The target was a cupin type-2 domain-containing protein from a Rhodospirillaceae bacterium.

Target sequence: MTHALAHTYDVSEREMIVETRDVRVHTLLLTAGQTIPWHKHSNVDDTFLCMTGKMTIRTDSEDAEISLKPGERYTAPAGVGHFVEPATDEGTKFLLIQAVGQHDYIPLDDPA

Starting nanobody (VHH), numbered sequentially along the chain: EVQLVESGGGLVQAGGSLRLSCVASGIISNSNILAWYRQPPGNERDWVATIYGRRTRYADSVKGRFTVSRDNAKNTLYLQMNSLEPEDTATYYCWDQKRQIWGQGTLVTVSS

The predicted pose of the binder on its target:
Amino acid sequence: MTHALAHTYDVSEREMIVETRDVRVHTLLLTAGQTIPWHKHSNVDDTFLCMTGKMTIRTDSEDAEISLKPGERYTAPAGVGHFVEPATDEGTKFLLIQAVGQHDYIPLDDPA
Amino acid sequence: EVQLVESGGGLVQAGGSLRLSCVASGIISNSNILAWYRQPPGNERDWVATIYGRRTRYADSVKGRFTVSRDNAKNTLYLQMNSLEPEDTATYYCWDQKRQIWGQGTLVTVSS
Repeated sequence: MTHALAHTYDVSEREMIVETRDVRVHTLLLTAGQTIPWHKHSNVDDTFLCMTGKMTIRTDSEDAEISLKPGERYTAPAGVGHFVEPATDEGTKFLLIQAVGQHDYIPLDDPA
Repeated sequence: EVQLVESGGGLVQAGGSLRLSCVASGIISNSNILAWYRQPPGNERDWVATIYGRRTRYADSVKGRFTVSRDNAKNTLYLQMNSLEPEDTATYYCWDQKRQIWGQGTLVTVSS
């Protein structure tokens, strides 16, 4: 099955490094104006590793806000809604590991 | 097929205000990531502001002076620009991240 994620938003760069039925590893670049909208996954965790710039991840568990500098990482567990944006005008490039399990993409409405 | 049309640009004295509008020919909703960019004469486009749902983000150079907003019933994105400076002189573009479309732009000239 094709990857459903790519069609709900667009990013400046995406490079798939590993793709199997259970594991996806890729890098993404968000320029300053771009975001990854609210979504969740049924079976996989999303691990973000910041490579350049600074990124903000928001989650719907306790409305947490996580900031990552280069070299820092955060894992959004399966079932937890999350939202990603650059923290500064510089934008951000990050590694995203989606594992282990069958991948899906469940868009969520923006919280009120 | 969806088009964005900016309006409201013009000549204004430093310290003045303008409100820009961007009307979409298709439906926009809280799930759309919409942004304003600007292109100063002879330069590249710079990010100005983004709105997604109720969240807004601004470039450091415009924080506190510019406000982005949206009226989904009118399929319209707004940029309220206050305390304008000559450095704000640019063609202003609206942008829809999901659709990857730009408007044609509206020129703002700020005289000293």

All structures were modeled, and the effects on binding are estimates that have not been tested experimentally.

## Variant 1: S31N

Ser31, in the binder's CDR1, had no steady contact with the target. After S31N, the binder was predicted to bind more tightly. Asn31 lay against the target's Asp109 and hydrogen-bonded to it and to the Asp110 backbone, while the binder's Tyr52 gained contact with target Thr35. The longer amide probably reached an acidic loop that serine could not. This variant became the template, the design on which further substitutions were made.

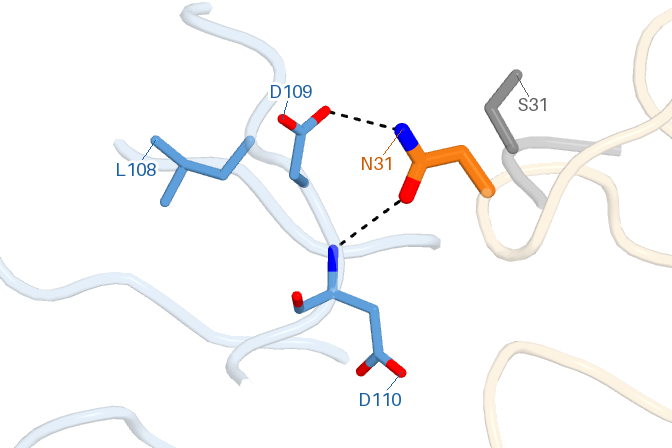
S31N near target Leu108, Asp109 and Asp110, with the old side chain in gray, the new one in orange and target residues in blue. Each close-up shows one of several predicted models, with close polar atoms joined by dashes; some don't hold up in repeat predictions, and the text doesn't count them.

## Variant 2: I33V

Ile33 of CDR1 rested on the target's Thr35 and Pro37. The I33V substitution raised the computed affinity and was carried forward. Val33 touched only Thr35, so added contact did not explain the gain; the smaller branched side chain may have fitted a confined space more easily.

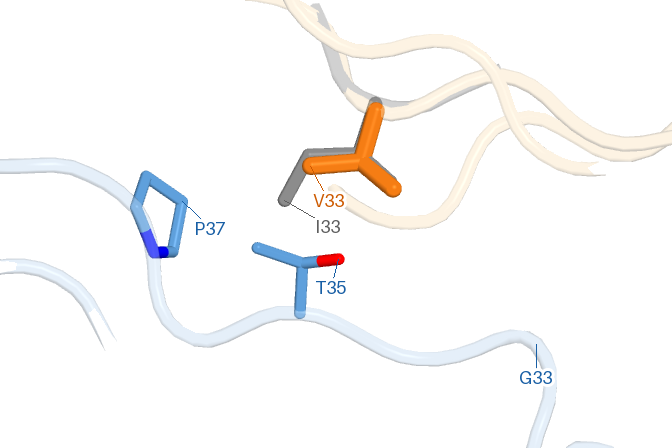
I33V beside target Gly33, Thr35 and Pro37.

## Variant 3: Q100K

Gln100 of CDR3 only grazed the target's Asp10. With Q100K, the expected affinity rose, and the variant became the template. Lys100 made no steady contact in this model, although a positive charge near Asp10 may have provided attraction at a distance.

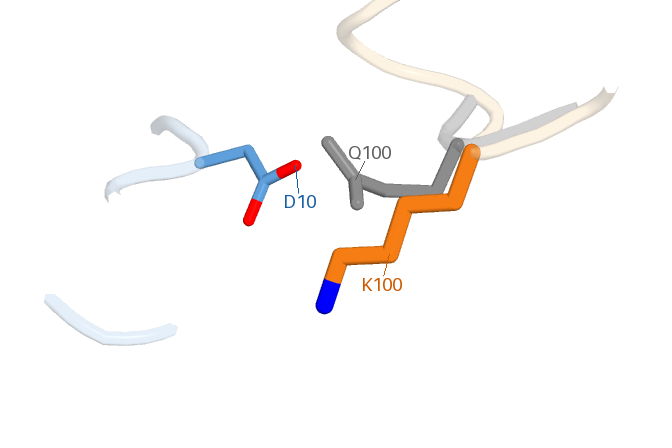
Q100K near target Asp10.

## Variant 4: R55H

Arg55 of CDR2 formed salt bridges with the target's Glu65 and Glu85 and lay on Phe83, though close to the like-charged Arg58. After R55H, the binder was predicted to bind more loosely, and arginine was retained. His55 touched Phe83 and Glu85 and hydrogen-bonded to the latter, but both salt bridges disappeared. Their loss apparently outweighed any relief from repulsion.

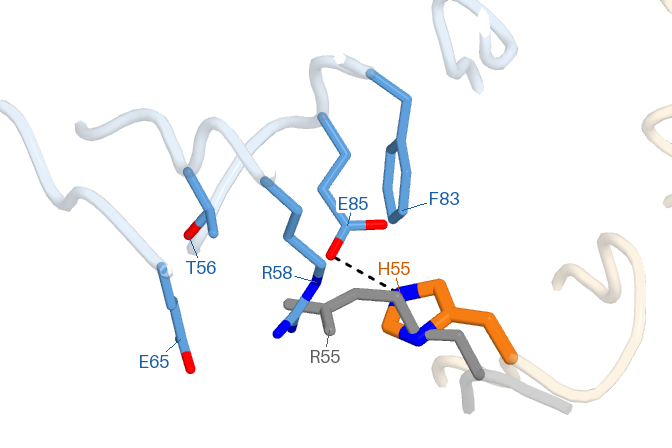
R55H among target Arg58, Glu65, Phe83 and Glu85.

## Variant 5: N31L

In the template, the binder's Asn31 hydrogen-bonded to target Asp109. The N31L substitution severely compromised the predicted affinity and was discarded. Leu31 still touched Asp109, and the binder's Gln97 gained contact with target Asp10, but the hydrogen bond was gone. A hydrocarbon side chain probably shielded the carboxylate from water without offering a polar partner in return.

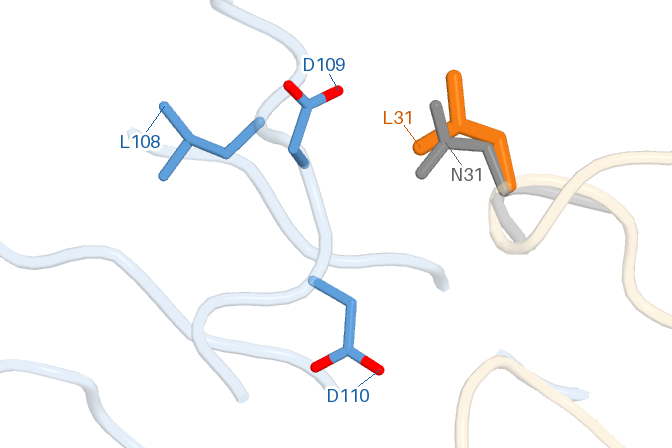
N31L beside target Leu108, Asp109 and Asp110.

## Variant 6: R54Y

Arg54 of CDR2 lay against Ala112, the last residue of the target chain. With R54Y, the computed affinity fell, so the template was unchanged. Tyr54 kept that contact, while elsewhere the binder's Arg55 moved against target Arg58 and its Trp95 lost contact with target Gln34. A flexible cation may have suited this acidic tail better than a neutral ring.

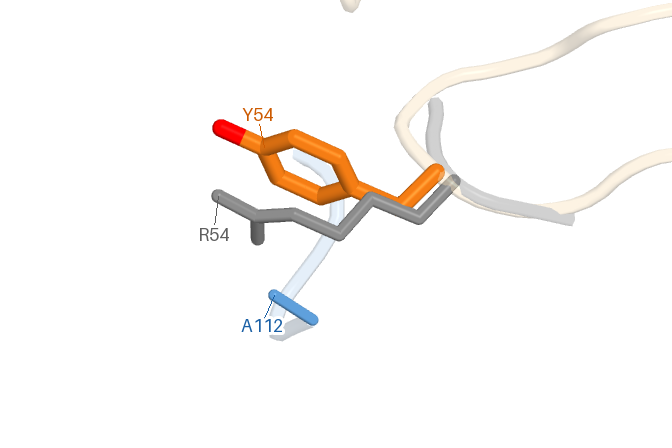
R54Y beside target Ala112.

## Variant 7: R57L

Arg57 of CDR2 hydrogen-bonded to the target's Thr35 and to the backbone of Ala32 and Gln34, and lay against Glu85 in a salt bridge. After R57L, predicted binding was far weaker, and the substitution was dropped. No reliable binding arrangement emerged. Leucine has neither charge nor side-chain hydrogen-bond donors, so it presumably could not sustain this network.

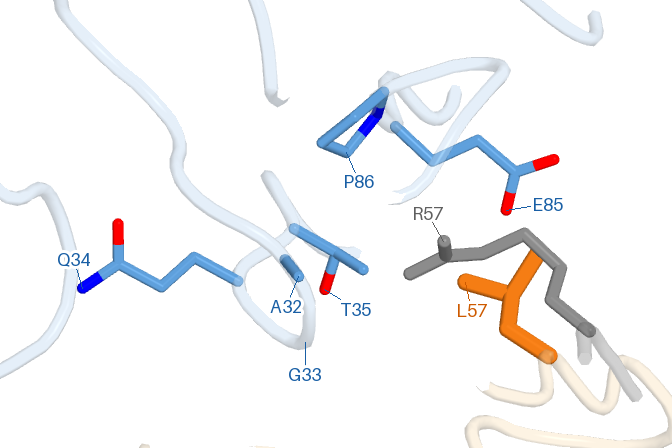
R57L near target Ala32, Gln34, Thr35 and Glu85.

## Variant 8: V33W

The binder's Val33 rested on target Thr35. The V33W substitution sharply reduced the expected affinity and was not kept. The binder could no longer be placed with confidence, plausibly because the indole was too large for a site where even isoleucine had fared worse than valine.

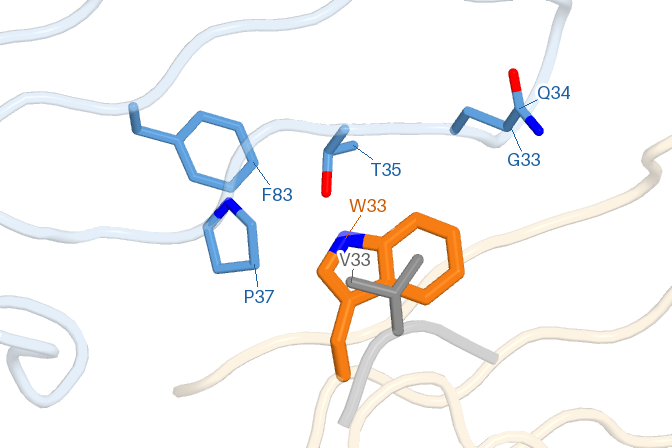
V33W near target Gly33, Thr35, Pro37 and Phe83.

## Variant 9: N31H

N31H replaced the binder's Asn31, the hydrogen-bond partner of target Asp109, with an imidazole. The predicted affinity fell, and asparagine stayed. His31 lay against Asp109 and preserved the hydrogen bond, while the binder's Arg55 came into contact with target Arg58. Polarity may explain why histidine cost less than leucine, but the compact amide apparently fitted better than either.

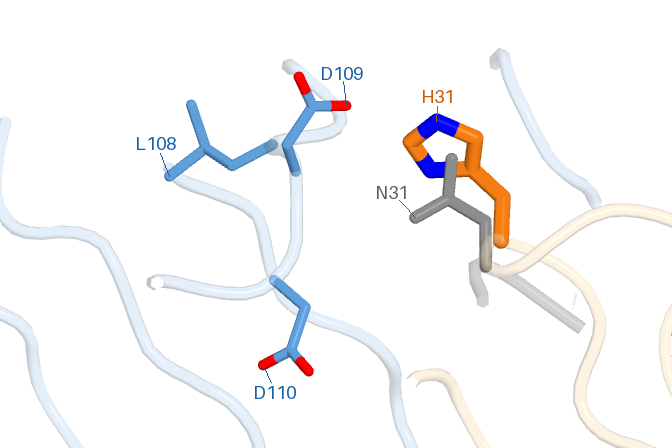
N31H beside target Leu108, Asp109 and Asp110.

## Variant 10: T50A

Thr50 of CDR2 hydrogen-bonded to the backbone of the target's Gly33. After T50A, the binder was expected to bind much more loosely, and threonine was retained. The model gave no dependable complex. Alanine lacks both the hydroxyl and some of the bulk of threonine, and either may have helped seat the binder on this loop.

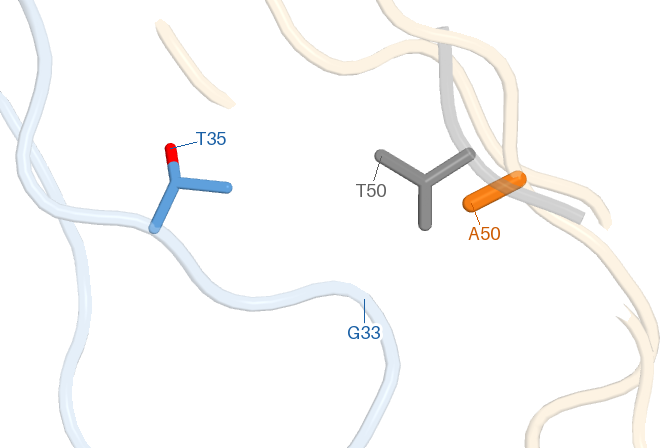
T50A near target Gly33 and Thr35.

## Variant 11: V33I

V33I restored the binder's original residue in place of Val33, which touched target Thr35. The reversion lowered the computed affinity and was set aside. Ile33 reached target Pro37 as well, and the binder's Asn31 settled against Asp109, but Trp95 lost its contact with target Gln34. The extra carbon may have disturbed the fit nearby.

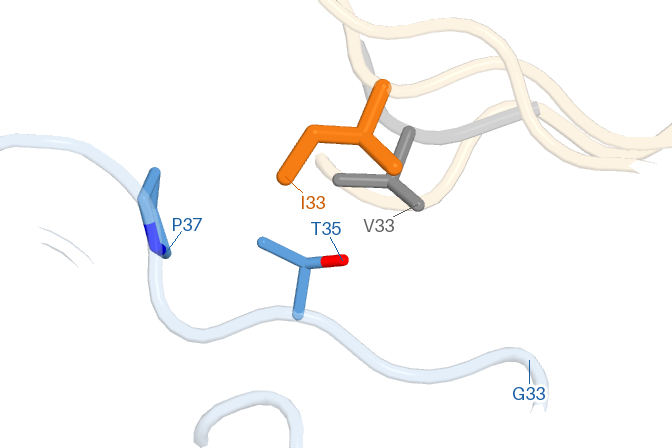
V33I beside target Gly33, Thr35 and Pro37.

## Variant 12: R57K

R57K preserved the charge of the binder's Arg57, which engaged the target's Ala32, Gln34, Thr35 and Glu85. The predicted affinity dropped steeply, and the template stood. As with leucine, no credible pose was found. Charge alone therefore seemed insufficient: the planar guanidinium reaches farther than the lysine amine and can span several acceptors at once.

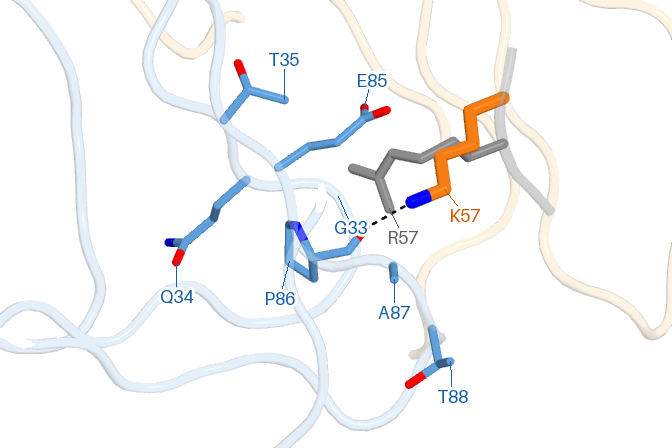
R57K near target Gln34, Thr35 and Glu85.

## Variant 13: Y52A

Tyr52 of CDR2 covered the target's Thr35, Pro37 and Trp38 and hydrogen-bonded to the Trp38 backbone. After Y52A, the binder was predicted to bind more tightly, and this variant became the template. Ala52 touched target Thr35 and Phe83. The binder's Val33 gained contact with Pro37, Thr50 closed against Gly33, and the Arg54 backbone hydrogen-bonded to Asp110, although Asn31 lost its bond to Asp109. Removing the ring probably allowed neighboring residues to settle closer to the target.

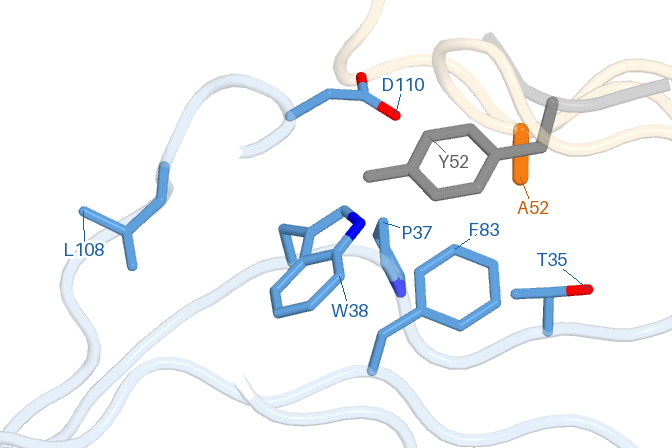
Y52A among target Thr35, Pro37, Trp38 and Phe83.

## Variant 14: R54K

The binder's Arg54 now lay on target Asp110, bonded to it through its own backbone, and also hydrogen-bonded to the Pro111 backbone. The R54K substitution left the expected affinity about the same and was not adopted. Lys54 kept both interactions with Asp110 but lost the bond to Pro111. That bond seemed dispensable, and either long, basic side chain appeared adequate here.

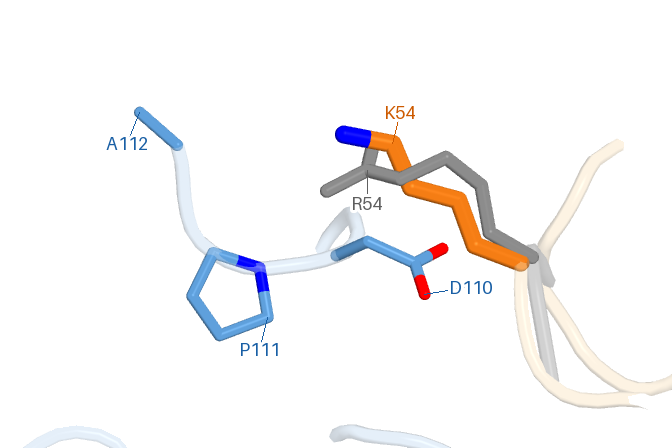
R54K beside target Asp110, Pro111 and Ala112.

## Variant 15: R57L

R57L was tried on the Ala52 template, where the binder's Arg57 still linked target Ala32, Gln34 and Thr35 with Glu85. The computed affinity fell drastically, and arginine was kept. The binder again lacked a convincing pose, suggesting that the contacts gained with Y52A could not replace this polar network.

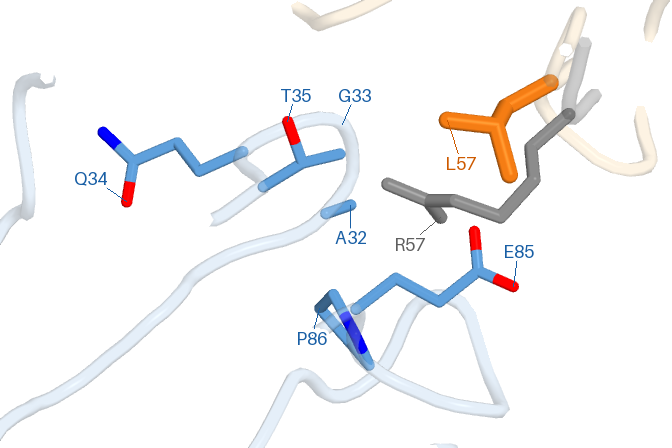
R57L near target Ala32, Gln34, Thr35 and Glu85.

## Variant 16: V33I

V33I was also repeated on the Ala52 template, in which Val33 touched both Thr35 and Pro37 of the target. The binder was predicted to bind far more loosely, and valine remained. Ile33 touched the same two residues. The binder's Asn31 regained its bond to Asp109 and Asp60 met Asp89, but Thr50, Ala52 and Arg54 lost their packing against Gly33, Thr35 and Asp110, respectively. The larger side chain probably wedged apart the closer-fitting surfaces.

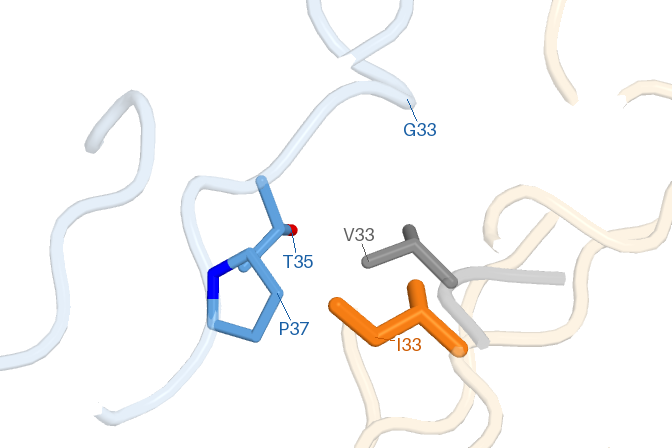
V33I beside target Gly33, Thr35 and Pro37.

## Requirements of the interface

The best design was variant 13, which combined S31N, I33V, Q100K and Y52A. It had a confidently modeled interface and was predicted to bind far better than the starting nanobody.

Final sequence: EVQLVESGGGLVQAGGSLRLSCVASGIISNNNVLAWYRQPPGNERDWVATIAGRRTRYADSVKGRFTVSRDNAKNTLYLQMNSLEPEDTATYYCWDQKRKIWGQGTLVTVSS

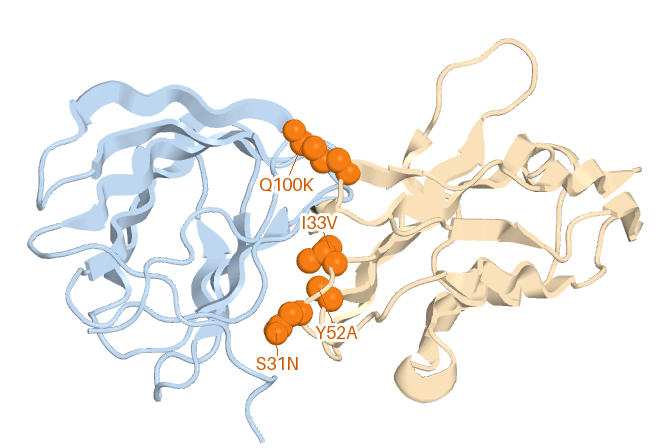
The final complex, with the target in pale blue, the binder in pale orange and the side chains that differ from the start as orange spheres.

The interface centered on the target's Ala32 to Pro37 segment and the strand bearing Phe83 and Glu85. Here the predictions favored arginine at binder position 57 to link the two, threonine at 50 against the Gly33 backbone, and arginine at 55 to pair with Glu85. Beside these polar anchors they favored small side chains, valine at 33 and alanine at 52. The binder's Trp47, Asp60, Trp95, Gln97 and Lys98 also contacted the target but were never varied.

At the acidic edges, the predictions favored arginine or lysine at binder position 54 and lysine at 100, which formed a salt bridge with target Asp10 in the final model. Asparagine was the best residue tried at 31, although its bond to Asp109 did not survive Y52A. The changes to avoid, on these predictions, were replacing Arg57 even with lysine, trimming Thr50, enlarging Val33, removing the charge at 54 or 55, and placing leucine or histidine at 31.